Q: The target is a group 1 truncated hemoglobin from Bacteroidota: MKPLKFIIILLVAVTMANCSKSADNKNSNEKTVEVVEVTQTELSLYDRLGGAEGISLIVDDIIDAHINNPVIGAKFAHLKGNPEQLAVFQQHVKEFLGAGTGGTEKYTGKDIPTAHKGLQTTSTEFISTVDDIMKVLSQHNIDDQTKKDMLYIVYSFKDQIIGG

The starting binder is a nanobody: QVQLVESGGGLVQPGGSLRLSCAASRSSLLMSSYGWYRQAPGKERESVASHDLRNITTYADSVKGRFTISRDNAKNTVYLQMNSLKPEDTAVYYCTTKPFGAPEPSWGQGTQVTVSS

Computed backbone of the complex, before any changes:
């Protein structure tokens, strides 16, 4: 059985791959303030999400939010009471997000349009998944710029997800 | 930082075909824009094919219908299938990718394509 084939992947649309130079942009020169090179390199999105550990916790909470969301929860109902399937789905999403945001994880699953084909996701459902994601990021104290970057990525996938 | 290595170039007769490969390492191509550029001697580098995060593919007019860009996620590799090659396609071909949020794109070293009798 290939549980990966049933991934309803609104969630995975939030990844970004980023290998920018390390966090070297923030202004600051004062000695008591470590002289952050004015050319401060942005941390990768992976690092800004807390690396493998942070992403793992965020993904778990996002999936839990989706399962309990009355707008979209029915599309995740097959995971309730199925801990093996849930764990496979969780791991798959962690790999997608990790690989896409600049980590070393490997993702071998479906692309966004293929993963959502046949689901007929509505605009209301899409917005509801975005709301879950943004709420979870806030609960994990993710900074405003990182949340904006995540929102941009999720929205960039909108036309690949809705109506499929 | 993503690292790109091109291969598949060579000498081919007019009308022939080549498939260029661009293997990415150190980072995934997932959710990155990517593309192929080329530079002939004495000319500026020009875009040949590109694919963005929204899943939109764009080709230069001079190659439309003859070239196809694609990606294999499992192999973390981008391809350029070049058919019906012409002498004016002779150039060094460069793979490029830009992960979202990266300040600048990454480039491969290039692979030579020569179309000659």
């Amino acid at each position: 059985m290939k549980p990966l084939k049933f991934i309803i992947i609104l969630l995975v649309a939030v990844t970004m791959a980023n290998c920018s130079k390390s966090a070297d942009n923030k202004n600051s020169n004062e000695k008591t303030v470590e002289v952050v090179e004015v050319t401060q390199t942005e941390l990768s999105l992976y690092d800004r999400l807390g690396g493998a550990e942070g992403i793992s916790l965020i993904v778990d909470d996002i999936i839990d939010a989706h399962i309990n969301n009355p707008v979209i929860g029915a599309k995740f109902a097959h995971l309730k009471g199925n801990p093996e399937q849930l764990a496979v789905f969780q791991q798959h999403v962690k790999e997608f997000l990790g690989a896409g945001t600049g980590g070393t994880e490997k993702y071998t699953g479906k692309d966004i349009p293929t993963a959502h084909k046949g689901l007929q996701t509505t605009s209301t459902e899409f917005i509801s998944t975005v709301d879950d994601i943004m709420k979870v990021l806030s609960q994990h104290n993710i900074d405003d710029q990182t949340k904006k970057d995540m929102l941009y990525i999720v929205y960039s996938f909108k036309d690949q997800i809705i109506g499929g | 930082q993503v690292q790109l290595v091109e291969s598949g170039g060579g000498l081919v007769q007019p009308g022939g075909s080549l498939r260029l490969s661009c293997a990415a390492s150190r980072s995934s191509l997932l959710m990155s824009s990517y593309g192929w550029y080329r530079q002939a001697p004495g000319k500026e580098r020009e875009s040949v094919a590109s694919h963005d995060l929204r899943n939109i593919t764009t080709y230069a007019d001079s190659v439309k219908g003859r070239f196809t860009i694609s990606r294999d996620n499992a192999k973390n590799t981008v391809y350029l299938q070049m058919n019906s090659l012409k002498p004016e396609d002779t150039a060094v071909y460069y793979c490029t990718t830009k992960p979202f949020g990266a300040p600048e794109p990454s480039w491969g070293q290039g692979t030579q394509v020569t179309v000659s009798s």

Where is the site?

A: It spans helical target residues Leu45, Arg48, Phe96, Leu97, Ala99 to Thr101, Asp149, Tyr152, Ile153, Ser156, Phe157 and Gln160, plus the loop from Gly102 to Tyr107. Numbering is sequential along each chain, with no antibody scheme. All structures and binding effects here are computed, not measured. The starting nanobody, our first incumbent, has no reliable pose.

Q: Does Ser27Glu, in the binder's CDR1, leave predicted affinity intact?

A: No, predicted affinity drops. Neither version settles convincingly on the target, so contacts cannot explain why. The incumbent stays.

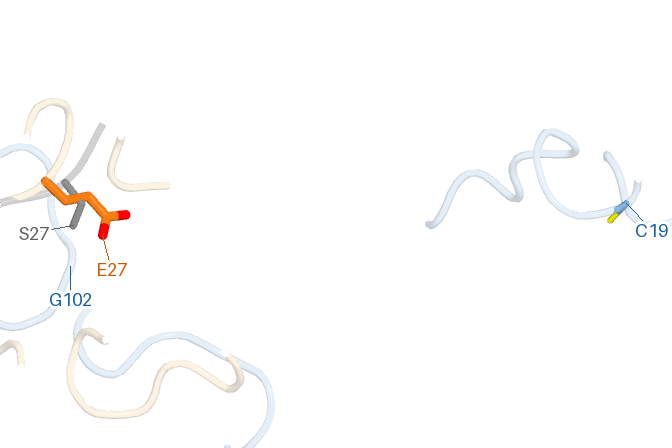
Ser27Glu near target Cys19 and Gly102, with the old side chain gray, the new one orange and target residues blue. The close-ups each come from a single predicted structure, whose polar contacts are dashed; the text follows the consensus of the predictions, so the two can differ.

Q: If Asn55Gly were made in CDR2, would predicted binding suffer?

A: No, it would actually improve. A credible pose emerges, with Gly55 just grazing target Gln160. So light a contact explains little; glycine may instead let the loop adopt a shape that fits. This candidate becomes the incumbent.

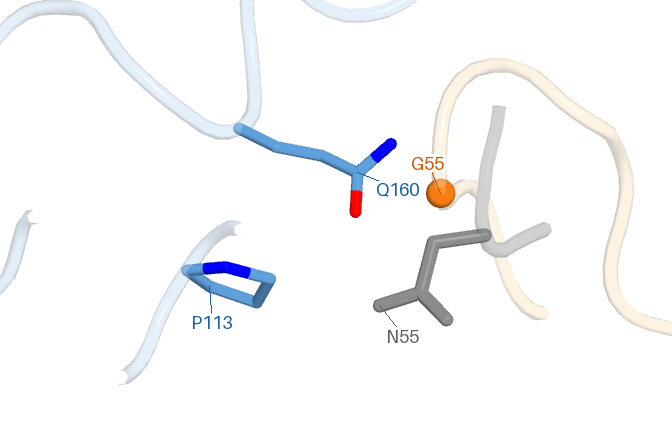
Asn55Gly with target Pro113 and Gln160.

Q: Categorise Phe100Gln, in CDR3: predicted to enhance affinity, reduce it or be neutral?

A: Strongly affinity-reducing, by prediction. The binder's Phe100 rests against target Asp149, Tyr152 and Ile153, and with glutamine the pose becomes uncertain. A polar amide is probably a poor substitute for a flat ring against tyrosine and isoleucine. Phe100 stays.

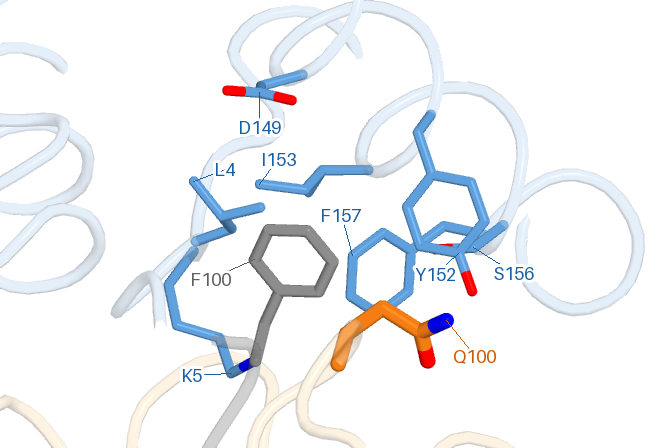
Phe100Gln with target residues including Asp149, Tyr152 and Ile153.

Q: Does computed affinity survive Gly101Pro, next door in CDR3?

A: Yes, it actually increases. Gly101 has no lasting contact, whereas proline brushes target Arg48 and Asp149. Its ring also restricts the backbone, which may steady the neighbouring Phe100. The edit is carried forward.

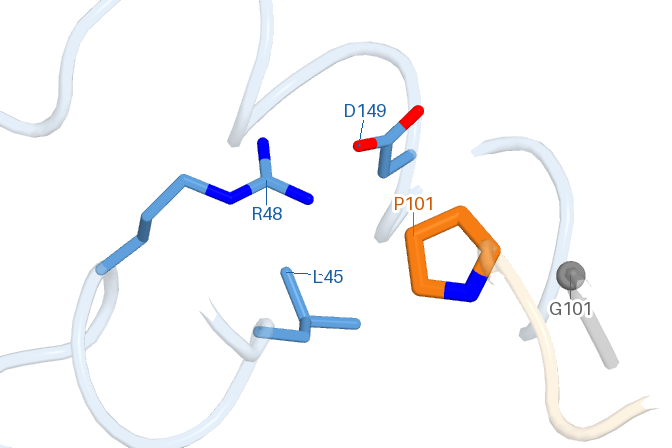
Gly101Pro with target Leu45, Arg48 and Asp149.

Q: Would modelled binding suffer with Pro103Asp, further along CDR3?

A: No, it would hold about steady. Neither residue keeps in contact with the target, although the candidate sits in a different pose. With no clear gain, the incumbent stands.

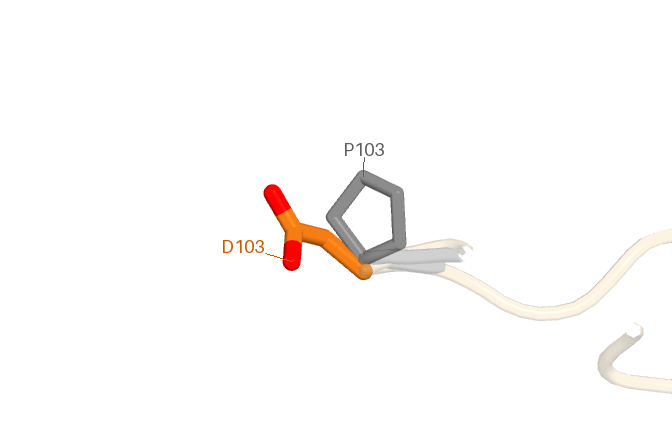
Pro103Asp, with the old binder laid onto the new pose and no target residue close enough to draw.

Q: How would you categorise the predicted effect of Leu53Trp, in CDR2?

A: Affinity-reducing, by a wide margin. Leu53 nestles against target Tyr152, Ile153 and Ser156, while its backbone hydrogen-bonds to Gln160. With tryptophan, no dependable pose remains. The double ring is presumably too bulky for this stretch of helix, and leucine is kept.

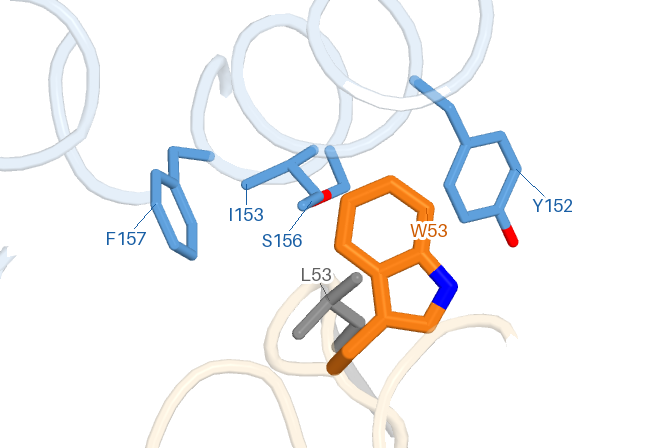
Leu53Trp laid onto the earlier pose, with target Tyr152, Ile153, Ser156 and Phe157.

Q: Does Leu30Val, in CDR1, leave expected affinity intact?

A: No, expected affinity falls sharply. Leu30 lies against target Phe96, Gly100 and Tyr107, and the valine candidate has no settled position. Valine is shorter and branches nearer the backbone, so it may fit those aromatic rings poorly. The edit is dropped.

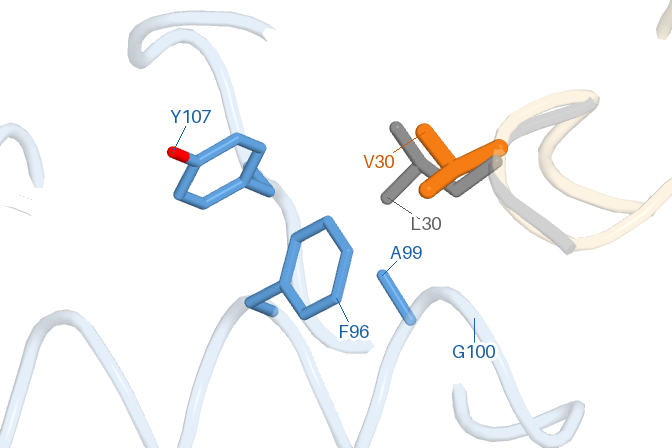
Leu30Val laid onto the earlier pose, with target Phe96, Ala99, Gly100 and Tyr107.

Q: If Pro103Asn were made in CDR3, would predicted binding suffer?

A: Yes, it would suffer badly, and the pose becomes unreliable. Contacts do not explain this: Pro103 makes no persistent ones, and the similarly sized aspartate is tolerated. Proline stays.

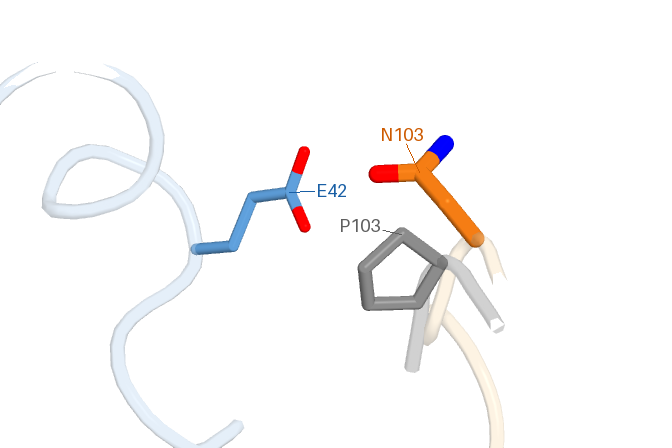
Pro103Asn laid onto the earlier pose, with target Glu42.

Q: Which category does the prediction give Leu30Gln, in CDR1?

A: Strongly affinity-reducing. Leucine's packing with target Phe96, Gly100 and Tyr107 gives way to an uncertain pose. Glutamine has the reach but ends in a polar group. Taken with valine, this suggests that both shape and hydrophobicity matter, and Leu30 remains.

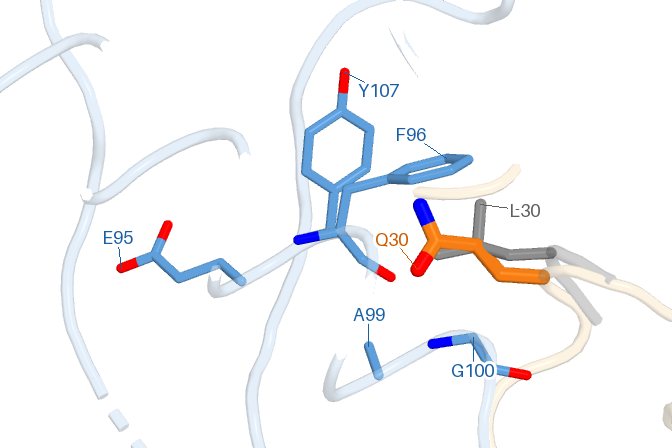
Leu30Gln laid onto the earlier pose, with target residues including Phe96, Gly100 and Tyr107.

Q: Does Met31Phe, also in CDR1, preserve predicted affinity?

A: It does better than that: predicted affinity increases. Met31 touches target Phe96, Leu97, Gly100 and Ile153. Phenylalanine keeps them all and adds Thr101 and Phe157, so its broad, rigid ring appears to fill this largely hydrophobic pocket more completely. This is the new incumbent.

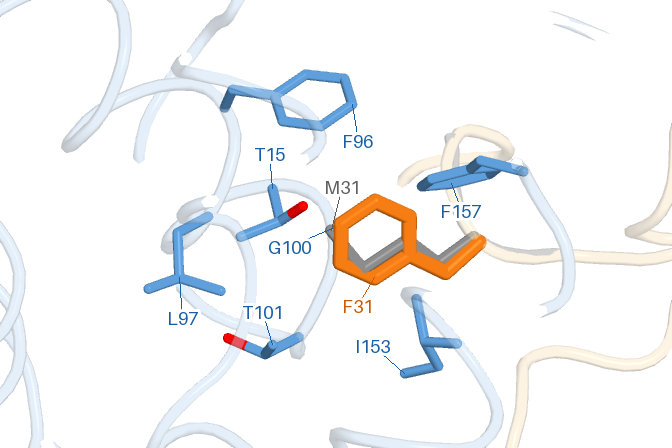
Met31Phe with target residues including Phe96, Leu97, Thr101, Ile153 and Phe157.

Q: Would computed binding suffer if Phe31Ser followed?

A: Yes, severely. The binder takes a different pose, in which Ser31 hydrogen-bonds to target Gln160 and to the side chain and backbone of Ser156, and touches Phe157. The ring's contacts with Phe96, Leu97, Gly100, Thr101 and Ile153 are gone, and the new bonds apparently cannot make up for them. Phe31 stays.

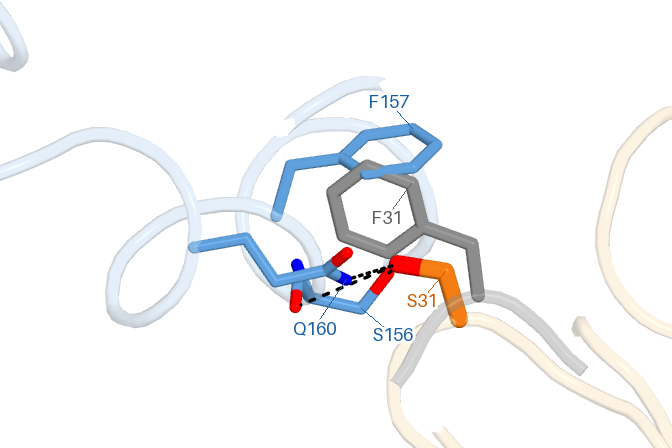
Phe31Ser, with the old binder laid onto the new pose beside target Ser156, Phe157 and Gln160.

Q: Categorise the modelled effect of Phe31Leu.

A: Heavily affinity-reducing. The pose that seats Phe31 between target Phe96 and Phe157 has no trustworthy counterpart with leucine. Hydrophobicity alone seems insufficient: leucine may lack both the reach of methionine and the flat face of phenylalanine. The incumbent holds.

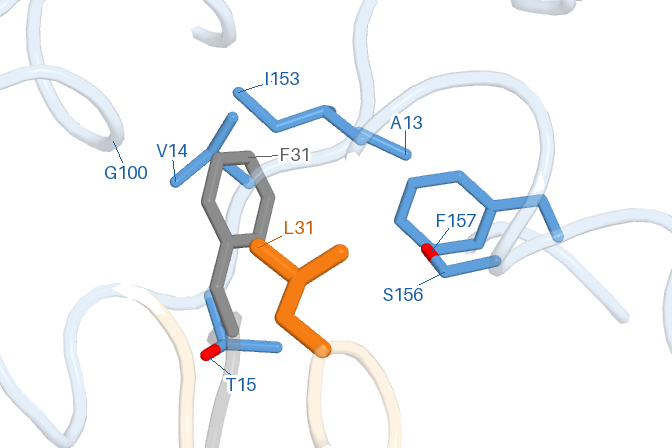
Phe31Leu with target residues including Gly100, Ile153, Ser156 and Phe157.

Q: Does Phe31Lys leave predicted affinity intact?

A: No, predicted affinity plunges, and the binder cannot be placed with confidence. Lysine is long enough, but occupying the ring's place would put a charge among target Phe96, Leu97, Ile153 and Phe157, which is probably costly. Phenylalanine is retained.

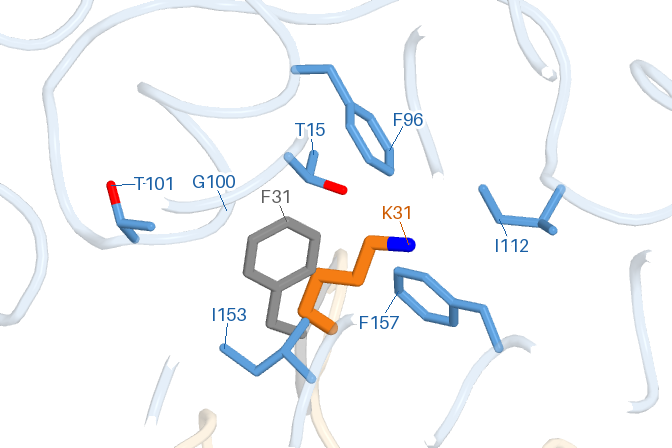
Phe31Lys laid onto the earlier pose, with target residues including Phe96, Ile153 and Phe157.

Q: If Ser27Asn were made in CDR1, would expected binding suffer?

A: No, it would actually improve. Ser27 has no stable contact. Asn27 hydrogen-bonds to the backbone of target Gly103, Thr104 and Glu105, lies against Thr104 and Lys106, and also hydrogen-bonds to Lys106. Next door, binder Arg26 gains a hydrogen bond to the backbone of target Gly100.

A short, neutral amide can both donate and accept hydrogen bonds, which likely suits this loop. Glutamate is longer and cannot donate, though its result comes from a design without a reliable pose. Asn27 joins the incumbent.

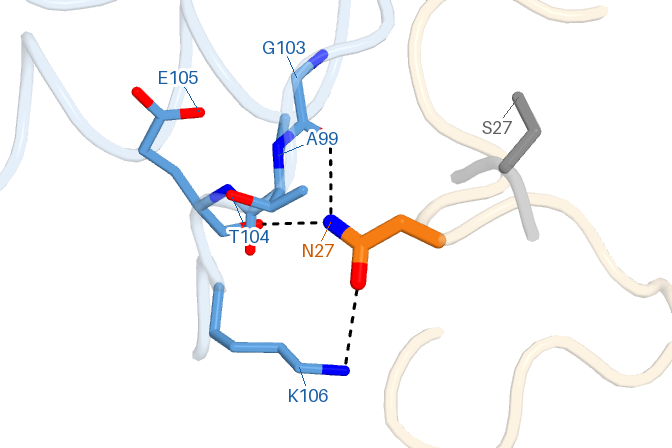
Ser27Asn with target Ala99, Gly103, Thr104, Glu105 and Lys106.

Q: Categorise the predicted effect of Leu30Ile, in CDR1.

A: Affinity-reducing. In the incumbent, Leu30 contacts target Phe96 and Tyr107; isoleucine reaches both, plus Gly100. But the pose shifts, and binder Arg26 loses its backbone partner Gly100, while Asn27 loses Gly103 and Thor104's backbone as partners. Like valine, isoleucine branches near the backbone, which may push CDR1 out of register. Leucine stays.

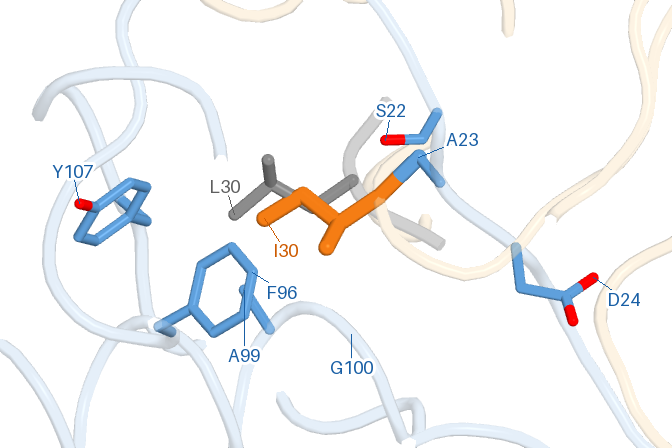
Leu30Ile with target residues including Phe96, Ala99, Gly100 and Tyr107.

Q: Which design is best overall?

A: The one combining Ser27Asn, Met31Phe, Asn55Gly and Gly101Pro. It is predicted to bind far better than the start, with a confidently modelled interface.

Its sequence is: QVQLVESGGGLVQPGGSLRLSCAASRNSLLFSSYGWYRQAPGKERESVASHDLRGITTYADSVKGRFTISRDNAKNTVYLQMNSLKPEDTAVYYCTTKPFPAPEPSWGQGTQVTVSS

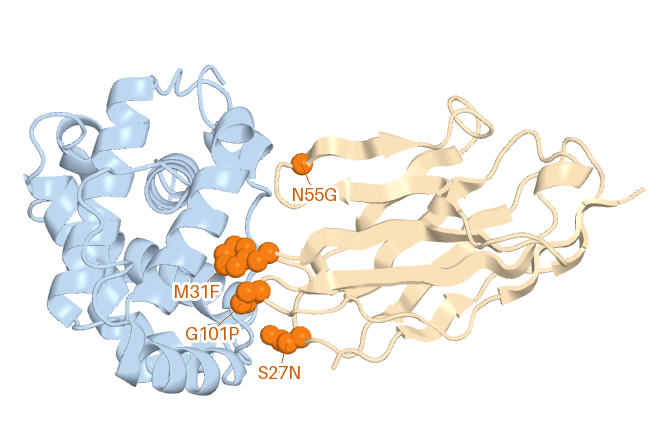
The final complex, with the target pale blue, the binder pale orange and side chains that differ from the start as orange spheres.

Q: What does this target want from a binder?

A: The predictions favor a closely fitted hydrophobic core: an aromatic ring at binder position 31 between target Phe96 and Phe157, leucine at 30 against Phe96 and Tyr107, leucine at 53 against Tyr152 and Ser156, and phenylalanine at 100 against Asp149, Tyr152 and Ile153.

Around that core they favor hydrogen bonds, from Asn27 to the target's Gly103 to Lys106 loop, from Arg26 to target Gly100, and from the backbone of Arg54 to target Gln160. Binder Gly55 and Pro101 probably help through loop shape.

They disfavor polar or charged replacements in the core, leucine at 31, valine or isoleucine at 30, tryptophan at 53, glutamate at 27 and asparagine at 103. A new contact is not expected to help if it costs the fit of the surrounding interface.